# Minibinder design against the GAF domain-containing protein from Actinomycetes

Target, the GAF domain-containing protein: MDAASTSTVIDSSNAAVGDDAREPTVTYAVIAPSGTLQFRTVDNSVIIEWDTPYQVSLWAAVHQDVDPRHGEVNGVALADGMRAKVADAAGCDPLSYLPNPVAQAVLTTLGHPPRRWAGTIAIVGYENEHGITASLTAEQLDIISKAHRLALAAA
Starting binder, a 69-residue minibinder: SAEKEAQKQALLEGLVQSVRDKLAELKAILKAAPGEERAEVKREGKAELERFLKRGLREFARKAHVVDQ

The predicted pose of the binder on its target:
């Protein structure tokens, strides 16, 4: 979807950075090995800051979804500023991580080179200039939903 | 269940508090640092906070998984 006709060019007031710096909640997507797509919303009202912000509630929820072995969770870039969150160890420990062919197809549609994915995969919004991960936008949710429907149809 | 969600919320609140406590500790160290050393102390503190948070997230996920069992 191309929204290039949007009047974002008129946003010379620069208040947009401050306006989006602290959403009260953040929405992300989860694709389980079963192929089920869910959208989750977590509290974002408390952000712990040192030099950069730490969205503890968001990353706790994402970690719980993604890594049943409690290892590291890594990020990979997708189209439109989205990022996938995946268990670092999923490729080498098949006893702990079920194959996820639906997520594989979705991530390929969303711009990642084809790759075998295992475990639960999360998809989060872009990271703004302050280091804060934003909610998936309505357009991103729609893109994910369409990619998911295509993945299910191809199965 | 509502009981399991309440337990996980308590675990999350504990994690948030432990990160706040760690942050306060690191900020005190930074405040005490000599001016010429402050930038390096800040970088070291940031790295330590990130390691602490990474560990905390892993422990949270482990405990939350046990609650879900």
């Amino acid at each position: 979807m191309d929204a290039a006709s949007t009047s974002t060019v008129i946003d010379s007031s620069n208040a947009a950075v401050g306006d989006d710096a602290r959403e009260p909640t953040v929405t992300y997507a989860v694709i389980a090995p079963s192929g089920t797509l869910q959208f989750r919303t977590v509290d974002n009202s408390v952000i712990i800051e040192w030099d950069t912000p730490y969205q503890v509630s968001l990353w706790a929820a994402v970690h719980q979804d993604v890594d049943p072995r409690h290892g590291e969770v890594n990020g990979v870039a997708l189209a439109d500023g989205m990022r996938a969150k995946v268990a670092d160890a999923a490729g080498c420990d098949p006893l702990s991580y079920l194959p996820n062919p639906v997520a594989q197809a979705v991530l390929t549609t969303l711009g990642h080179p084809p790759r075998r994915w295992a475990g639960t995969i999360a998809i989060v919004g872009y990271e703004n200039e302050h280091g804060i991960t934003a909610s998936l936008t309505a357009e991103q949710l729609d893109i994910i939903s369409k990619a998911h429907r295509l993945a299910l149809a191809a199965a | 269940s509502a009981e399991k969600e309440a337990q996980k919320q308590a675990l999350l609140e504990g994690l948030v508090q432990s990160v706040r406590d760690k942050l306060a500790e690191l900020k005190a160290i930074l405040k005490a640092a000599p001016g010429e050393e402050r930038a390096e102390v800040k970088r070291e503190g940031k790295a330590e906070l990130e390691r602490f948070l990474k560990r905390g997230l892993r422990e949270f996920a482990r405990k939350a998984h046990v609650v879900d069992q």

The structures are computed, and every effect reported here rests on a structure prediction model's score for the interface, not on a measurement.

## Helix 2 from W50 to H63

The first design changed two residues on the binder's helix 2, K42M and L53M. Together they likely made it a looser binder than the starting design, which was the working design at this point. K42 had packed on the target's W50 and D51 and formed a salt bridge with D51. M42 kept the packing and the backbone H-bond to W50, but methionine has no charge to offer D51. L53 had touched the target's Y54 and V56, while M53 kept only Y54. The lost charge pair may have mattered, though the two changes can't be separated. The working design stayed as it was.

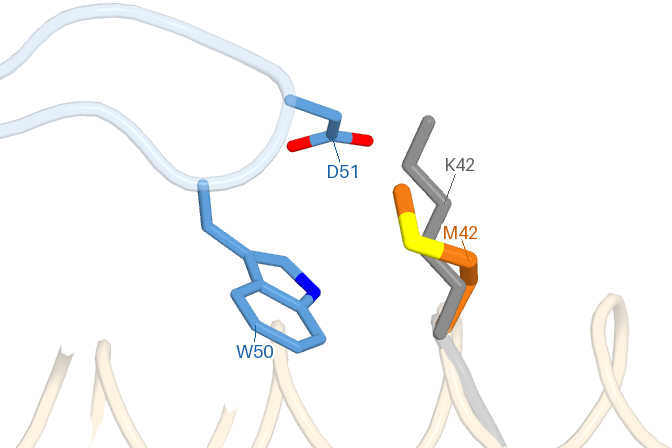
K42M beside the target's W50 and D51, with the old side chain in gray, the new one in orange and the target's residues in blue. Only one of the repeated predictions is pictured each time, with dashes for its possible hydrogen bonds; the description keeps to bonds found in a majority of the models.

The next design paired L15M on helix 1 with E50F on helix 2. Against the working design, this variant was predicted to lose on affinity. M15 still packed on the target's V56, as L15 had. The larger difference was at position 50, where E50 had H-bonded to the target's Y54 and packed against it, and F50 made no lasting contact with the target. Phenylalanine can't form that side-chain H-bond, which may be part of the reason. Neither change was kept.

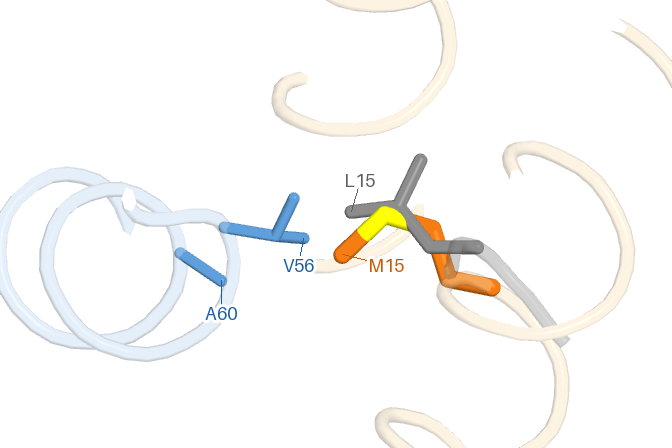
L15M near the target's V56 and A60.

Two helix 2 positions changed in the next design, L49E and R62S. The variant was set against the working design, and its predicted binding to the target was found to be far inferior. L49 had packed on the target's W50 and Y54, but E49 made only slight contact with W50. A charged side chain is a poor substitute for a greasy one against tryptophan, which probably hurt. R62 had made little contact with the target's H70, and S62 gained a backbone-to-backbone H-bond with P68. That gain did not make up for the rest, and both changes were dropped.

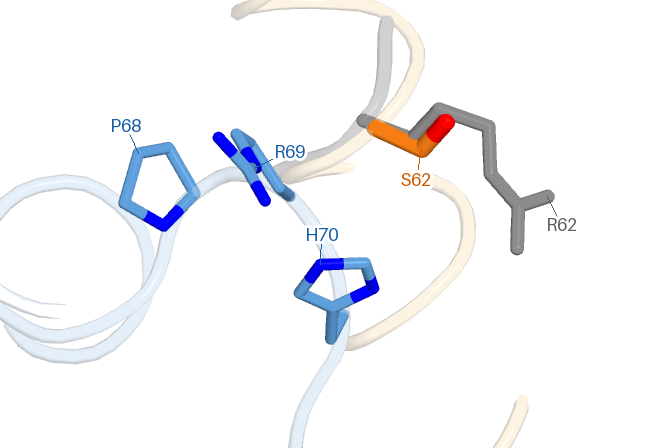
R62S near the target's P68, R69 and H70.

K46L and L49K came next, one helical turn apart on helix 2. Against the target, this form was predicted to perform worse than the working design. L46 still packed on W50 and added D51. K49 held on to W50 and made side-chain H-bonds to the backbone of the target's W50 and T52, but the packing on Y54 was gone. Binder residues L23 and K42 also lost their packing on W50. The new H-bonds perhaps paid poorly for the lost nonpolar contact around W50 and Y54. The working design was still the starting one.

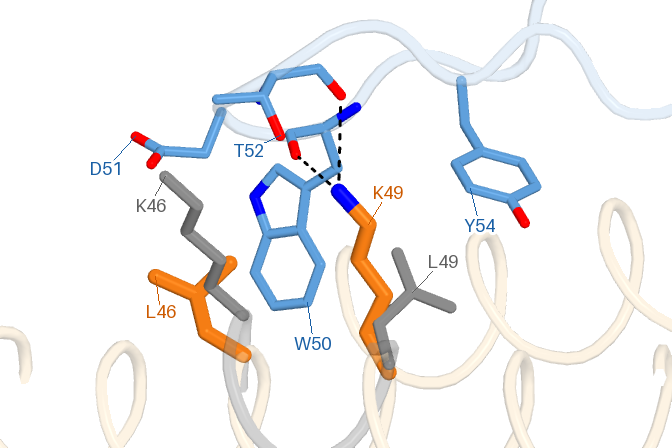
K46L and L49K around the target's W50, D51, T52 and Y54.

Further along helix 2, L57Y was combined with A64R. The pair likely made the binder neither tighter nor looser than the working design. L57 had packed on the target's W59, A60 and H63. Y57 kept all three and reached V56 as well, while position 64 packed on Q64 with either side chain. Elsewhere, the binder's K46 gained H-bonds to the target's T52 and Y54, but V16, R20 and K42 each lost a contact. Gains and losses may simply have balanced. With no predicted advantage, the pair was not carried forward.

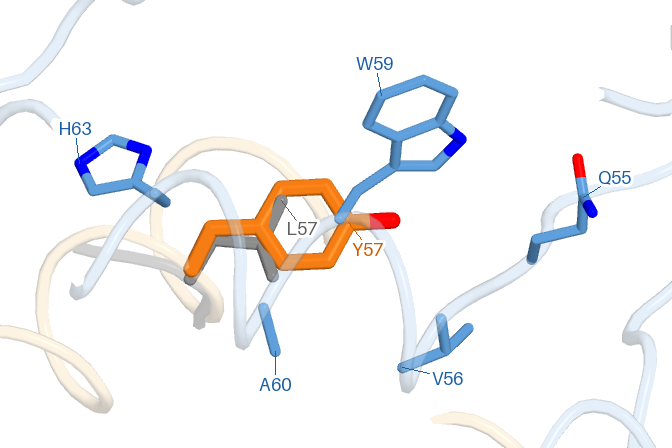
L57Y beside the target's Q55, V56, W59, A60 and H63.

## Helix 1 over V56, I48 and W50

V16I was a single change in the middle of helix 1. Against the working design, it was predicted to win on affinity. V16 had packed on the target's V56, and I16 kept that contact and added V46. Isoleucine is slightly larger than valine and just as nonpolar, so it probably covered more of this greasy patch. As the only change, it can take the credit. I16 became part of the working design.

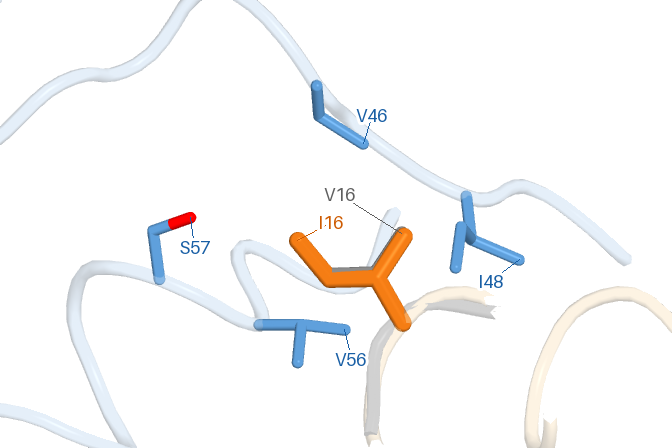
V16I near the target's V46, I48, V56 and S57.

Two more helix 1 positions changed together, R20P and K27I. The variant was set against the working design, and its binding was predicted to be far inferior. R20 had packed on the target's I48 and K27 on W50. Neither P20 nor I27 kept a lasting contact, and the binder settled in a different pose. Proline disrupts helices, so a proline inside helix 1 is a likely cause, although K27I was never tested apart from it. The working design kept R20 and K27.

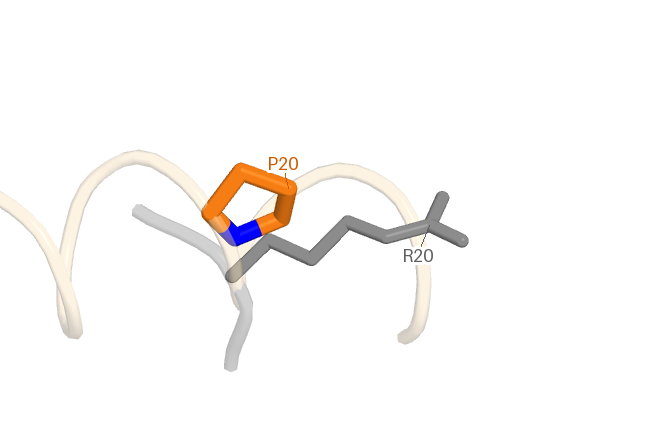
R20P on helix 1, where no target residue lies close enough to be drawn.

The next design joined L23E on helix 1 to H65N near the end of helix 2. Against the target, this form was predicted to perform far worse than the working design. L23 had packed on the target's W50. E23 lost that contact, packing instead on E49 and H-bonding to its backbone. This set two negative side chains near each other, which probably counted against it. At the other site, H65 had packed on the target's P68, while N65 H-bonded to D67. The working design kept both original residues.

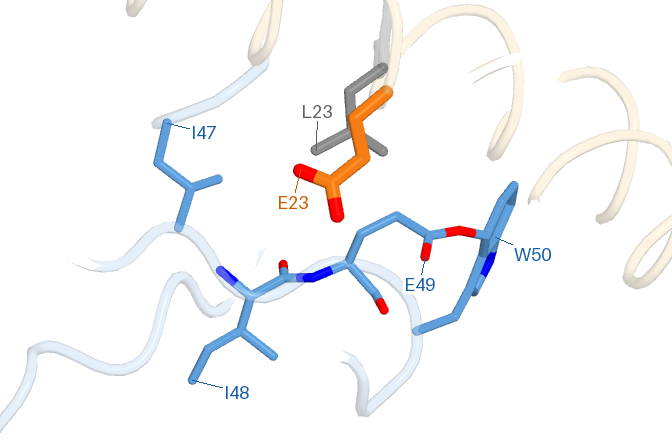
L23E beside the target's I47, I48, E49 and W50.

Position 23 changed again, this time as L23K, along with L53Y on helix 2. Together they likely made the binder a tighter one than the working design. K23 kept the packing on the target's W50, also packed on E49 and H-bonded to its backbone. Lysine's positive charge suits a site beside E49. Y53 held the same two target residues as L53, Y54 and V56, with a larger aromatic side chain. Which change did more is unknown. Both K23 and Y53 joined I16 in the working design.

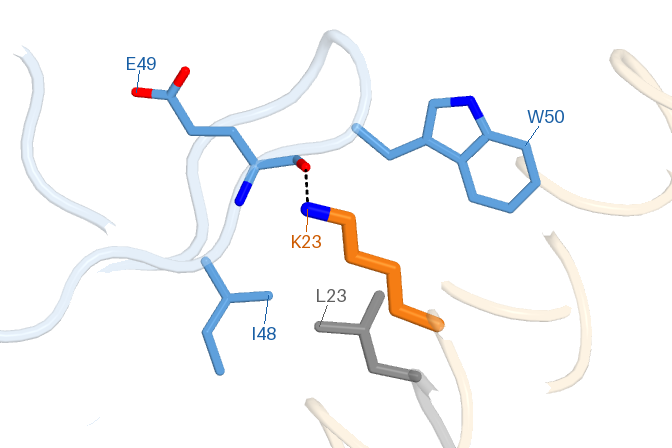
L23K beside the target's I48, E49 and W50.

## From Q64 to S57, and back to H63

A64P was a single change near the end of helix 2. Against the working design, it was predicted to lose heavily on affinity. A64 had packed on the target's Q64, but with P64 the model could not settle on a reliable pose, so there were no contacts to compare. Proline's poor fit within a helix is the likely reason. A64 stayed.

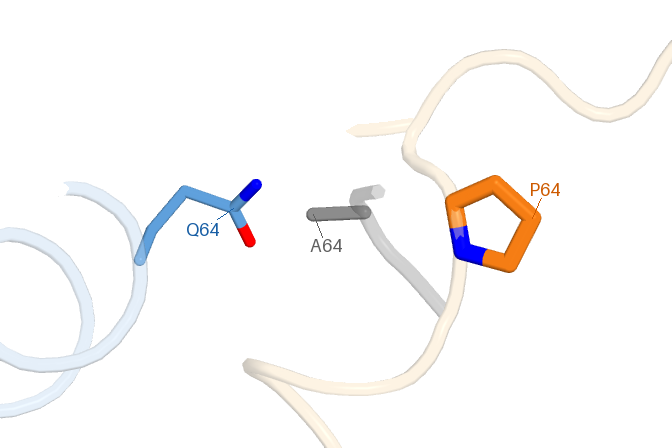
A64P near the target's Q64.

E5D and L12V both lie on helix 1. The variant was set against the working design, and its predicted binding was found to be inferior. Residue 5 made no lasting contact with the target either way, and residue 12 packed on the target's S57 both before and after. Valine is smaller than leucine and may have filled the space less well, but the contacts themselves don't explain the result. The working design was unchanged.

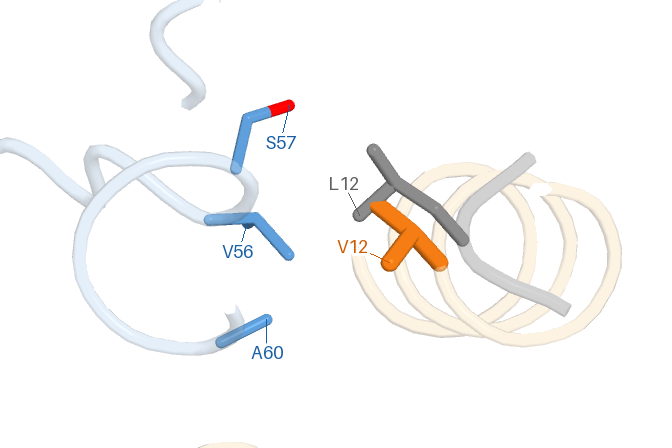
L12V near the target's V56, S57 and A60.

The next design changed E5R on helix 1 and Y53R on helix 2. Against the target, it was predicted to perform far worse than the working design. Residue 5 again touched nothing on the target. Y53 had packed on the target's Y54 and V56, whereas R53 kept only Y54, and the neighboring L49 lost Y54 too. A charged arginine is a poor match for nonpolar V56, which probably contributed. Y53 was retained.

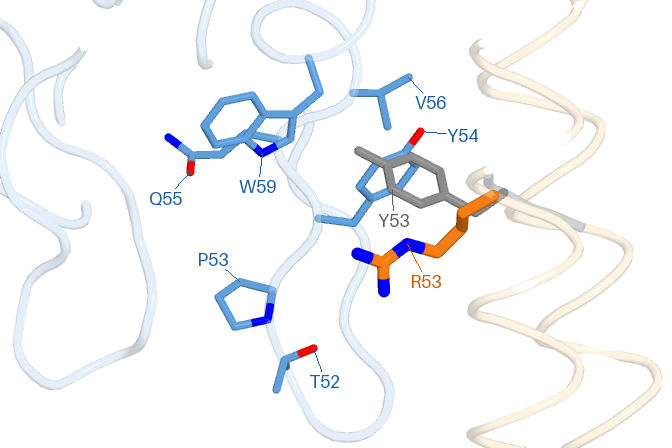
Y53R among the target's T52, P53, Y54, Q55, V56 and W59.

K23A on helix 1 was then paired with L57Y on helix 2. The two likely made the binder far looser than the working design. K23 had packed on the target's E49 and W50 and H-bonded to the backbone of E49. A23 was too short to do more than graze W50. The pose shifted, and Y57 moved off W59 and A60 to contacts around H63, Q64, H70 and G71. Helix 1 lost its hold on S57, V56 and I48 through L12, L15 and R20. The short alanine may have helped loosen that side, but the pair can't be untangled. Both changes were discarded.

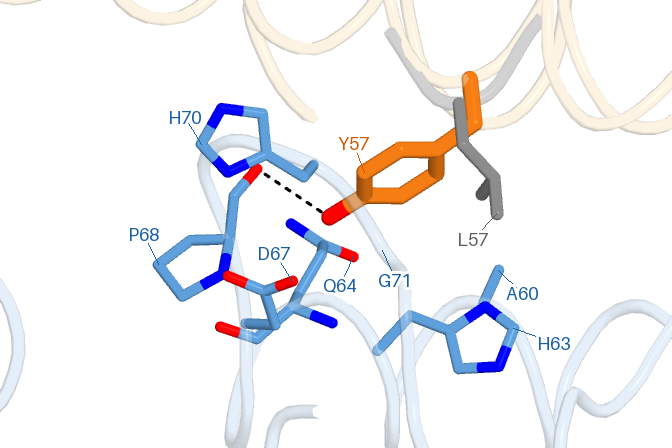
L57Y among the target's A60, H63, Q64, D67, P68, H70 and G71.

L57F tested position 57 alone. Against the working design, it was predicted to lose heavily on affinity. L57 had packed on the target's W59, A60 and H63, but no dependable pose emerged with F57. Phenylalanine is as nonpolar as leucine, so greasiness was not the issue, and nothing in the contacts explains the drop. L57 remained.

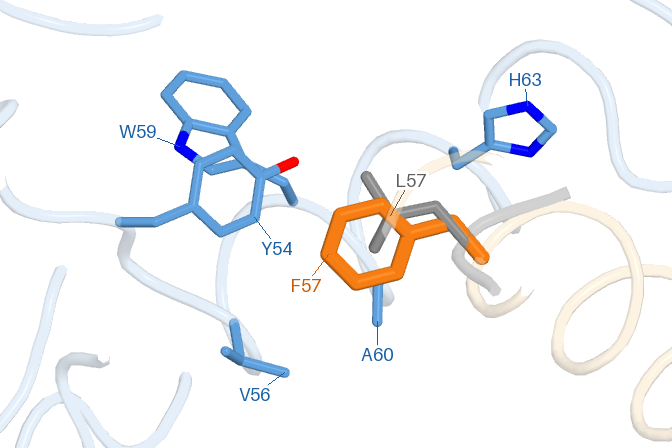
L57F beside the target's Y54, V56, W59, A60 and H63.

## I48, W50 and the D67 end

R20K on helix 1 and E50K on helix 2 were changed together. The variant was set against the working design, and its predicted binding was found to be indistinguishable. K20 packed on the target's I48 just as R20 had, and it kept the positive charge. E50 had H-bonded to the target's Y54, while K50 hardly reached it. Losing that one H-bond appears to have cost little here. The working design kept R20 and E50.

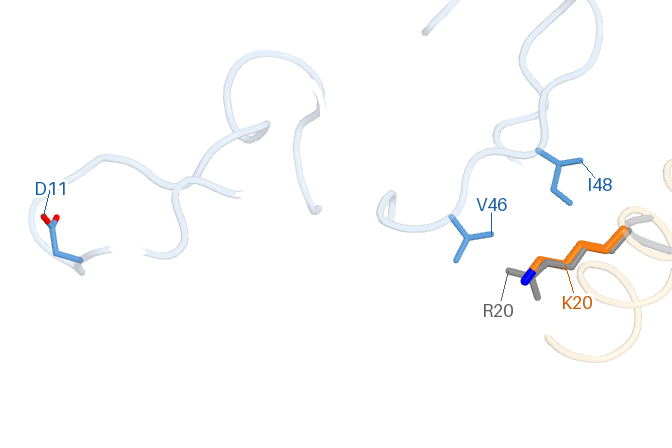
R20K near the target's D11, V46 and I48.

The next design changed K23L on helix 1 and L49F on helix 2. Against the target, it was predicted to perform better than the working design. L23 kept the packing on W50 but gave up K23's contacts with E49. F49 packed on the target's W50 and Y54, as L49 had, now with an aromatic ring. Nearby, the binder's K46 exchanged its contacts with D51 for a side-chain H-bond to the backbone of W50. An aromatic side chain probably suits these two aromatic neighbors, though the pair was only tested together. L23 and F49 entered the working design.

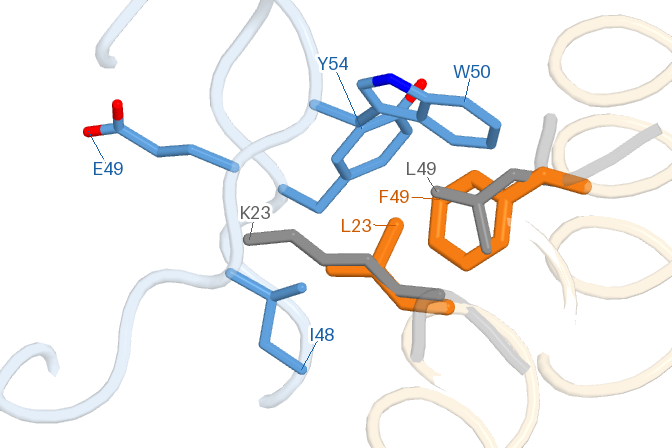
K23L and L49F around the target's I48, E49, W50 and Y54.

F60N and H65G changed two positions late in helix 2. Together they likely made the binder far looser than the working design. F60 had packed on the target's A60, while N60 only brushed Q64. H65 had packed on D67 and H-bonded to the backbone of Q64, and G65, with no side chain, made no lasting contact. The pose shifted and helix 1 lost its packing on S57, V56 and I48. A new salt bridge from the binder's E5 to the target's R40 didn't compensate. Losing two anchors at once may explain much of this. F60 and H65 stayed.

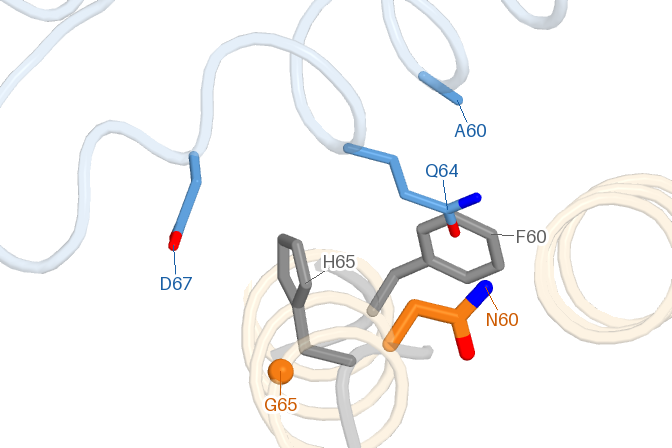
H65G and F60N near the target's A60, Q64 and D67.

## The final complex

The best design overall was the working design after K23L and L49F. It differs from the starting binder by V16I, L49F and L53Y, since position 23 had returned to leucine. It was predicted to bind far better than the start, with a confidently modelled interface.

Final binder: SAEKEAQKQALLEGLIQSVRDKLAELKAILKAAPGEERAEVKREGKAEFERFYKRGLREFARKAHVVDQ

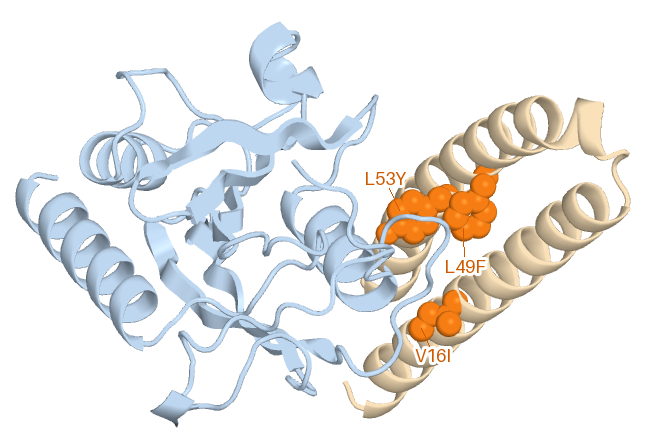
The whole final complex, with the target in pale blue, the binder in pale orange and the side chains that differ from the start as orange spheres.

## What this target wants from a binder

The predictions favor a nonpolar, largely aromatic stripe on helix 2, facing the target's W50, Y54 and V56. Position 49 should be greasy, with phenylalanine in the best design and both charged variants ranked lower. Position 53 did best as tyrosine, and its arginine and methionine variants did worse, though all of these results came from paired changes. Leucine is the safest choice at 57: phenylalanine failed alone, and tyrosine held level in one pairing but fell far behind in another.

On helix 1, isoleucine at 16 has the clearest support, because it was tested alone. Position 23 needs a side chain long enough to cover W50. Leucine and lysine both appeared in improved designs, while glutamate and alanine appeared in much weaker ones. Leucine is also the better-supported choice at 12 and 15.

Around the edges, K42 is worth keeping for its charge pairing with D51, and F60 and H65 for their contacts at the far end, though none of these was tested alone. Positions 20 and 50 tolerated lysine together, so they look more forgiving. Proline is best kept out of both helices, a lesson that is firm at 64 and likely at 20.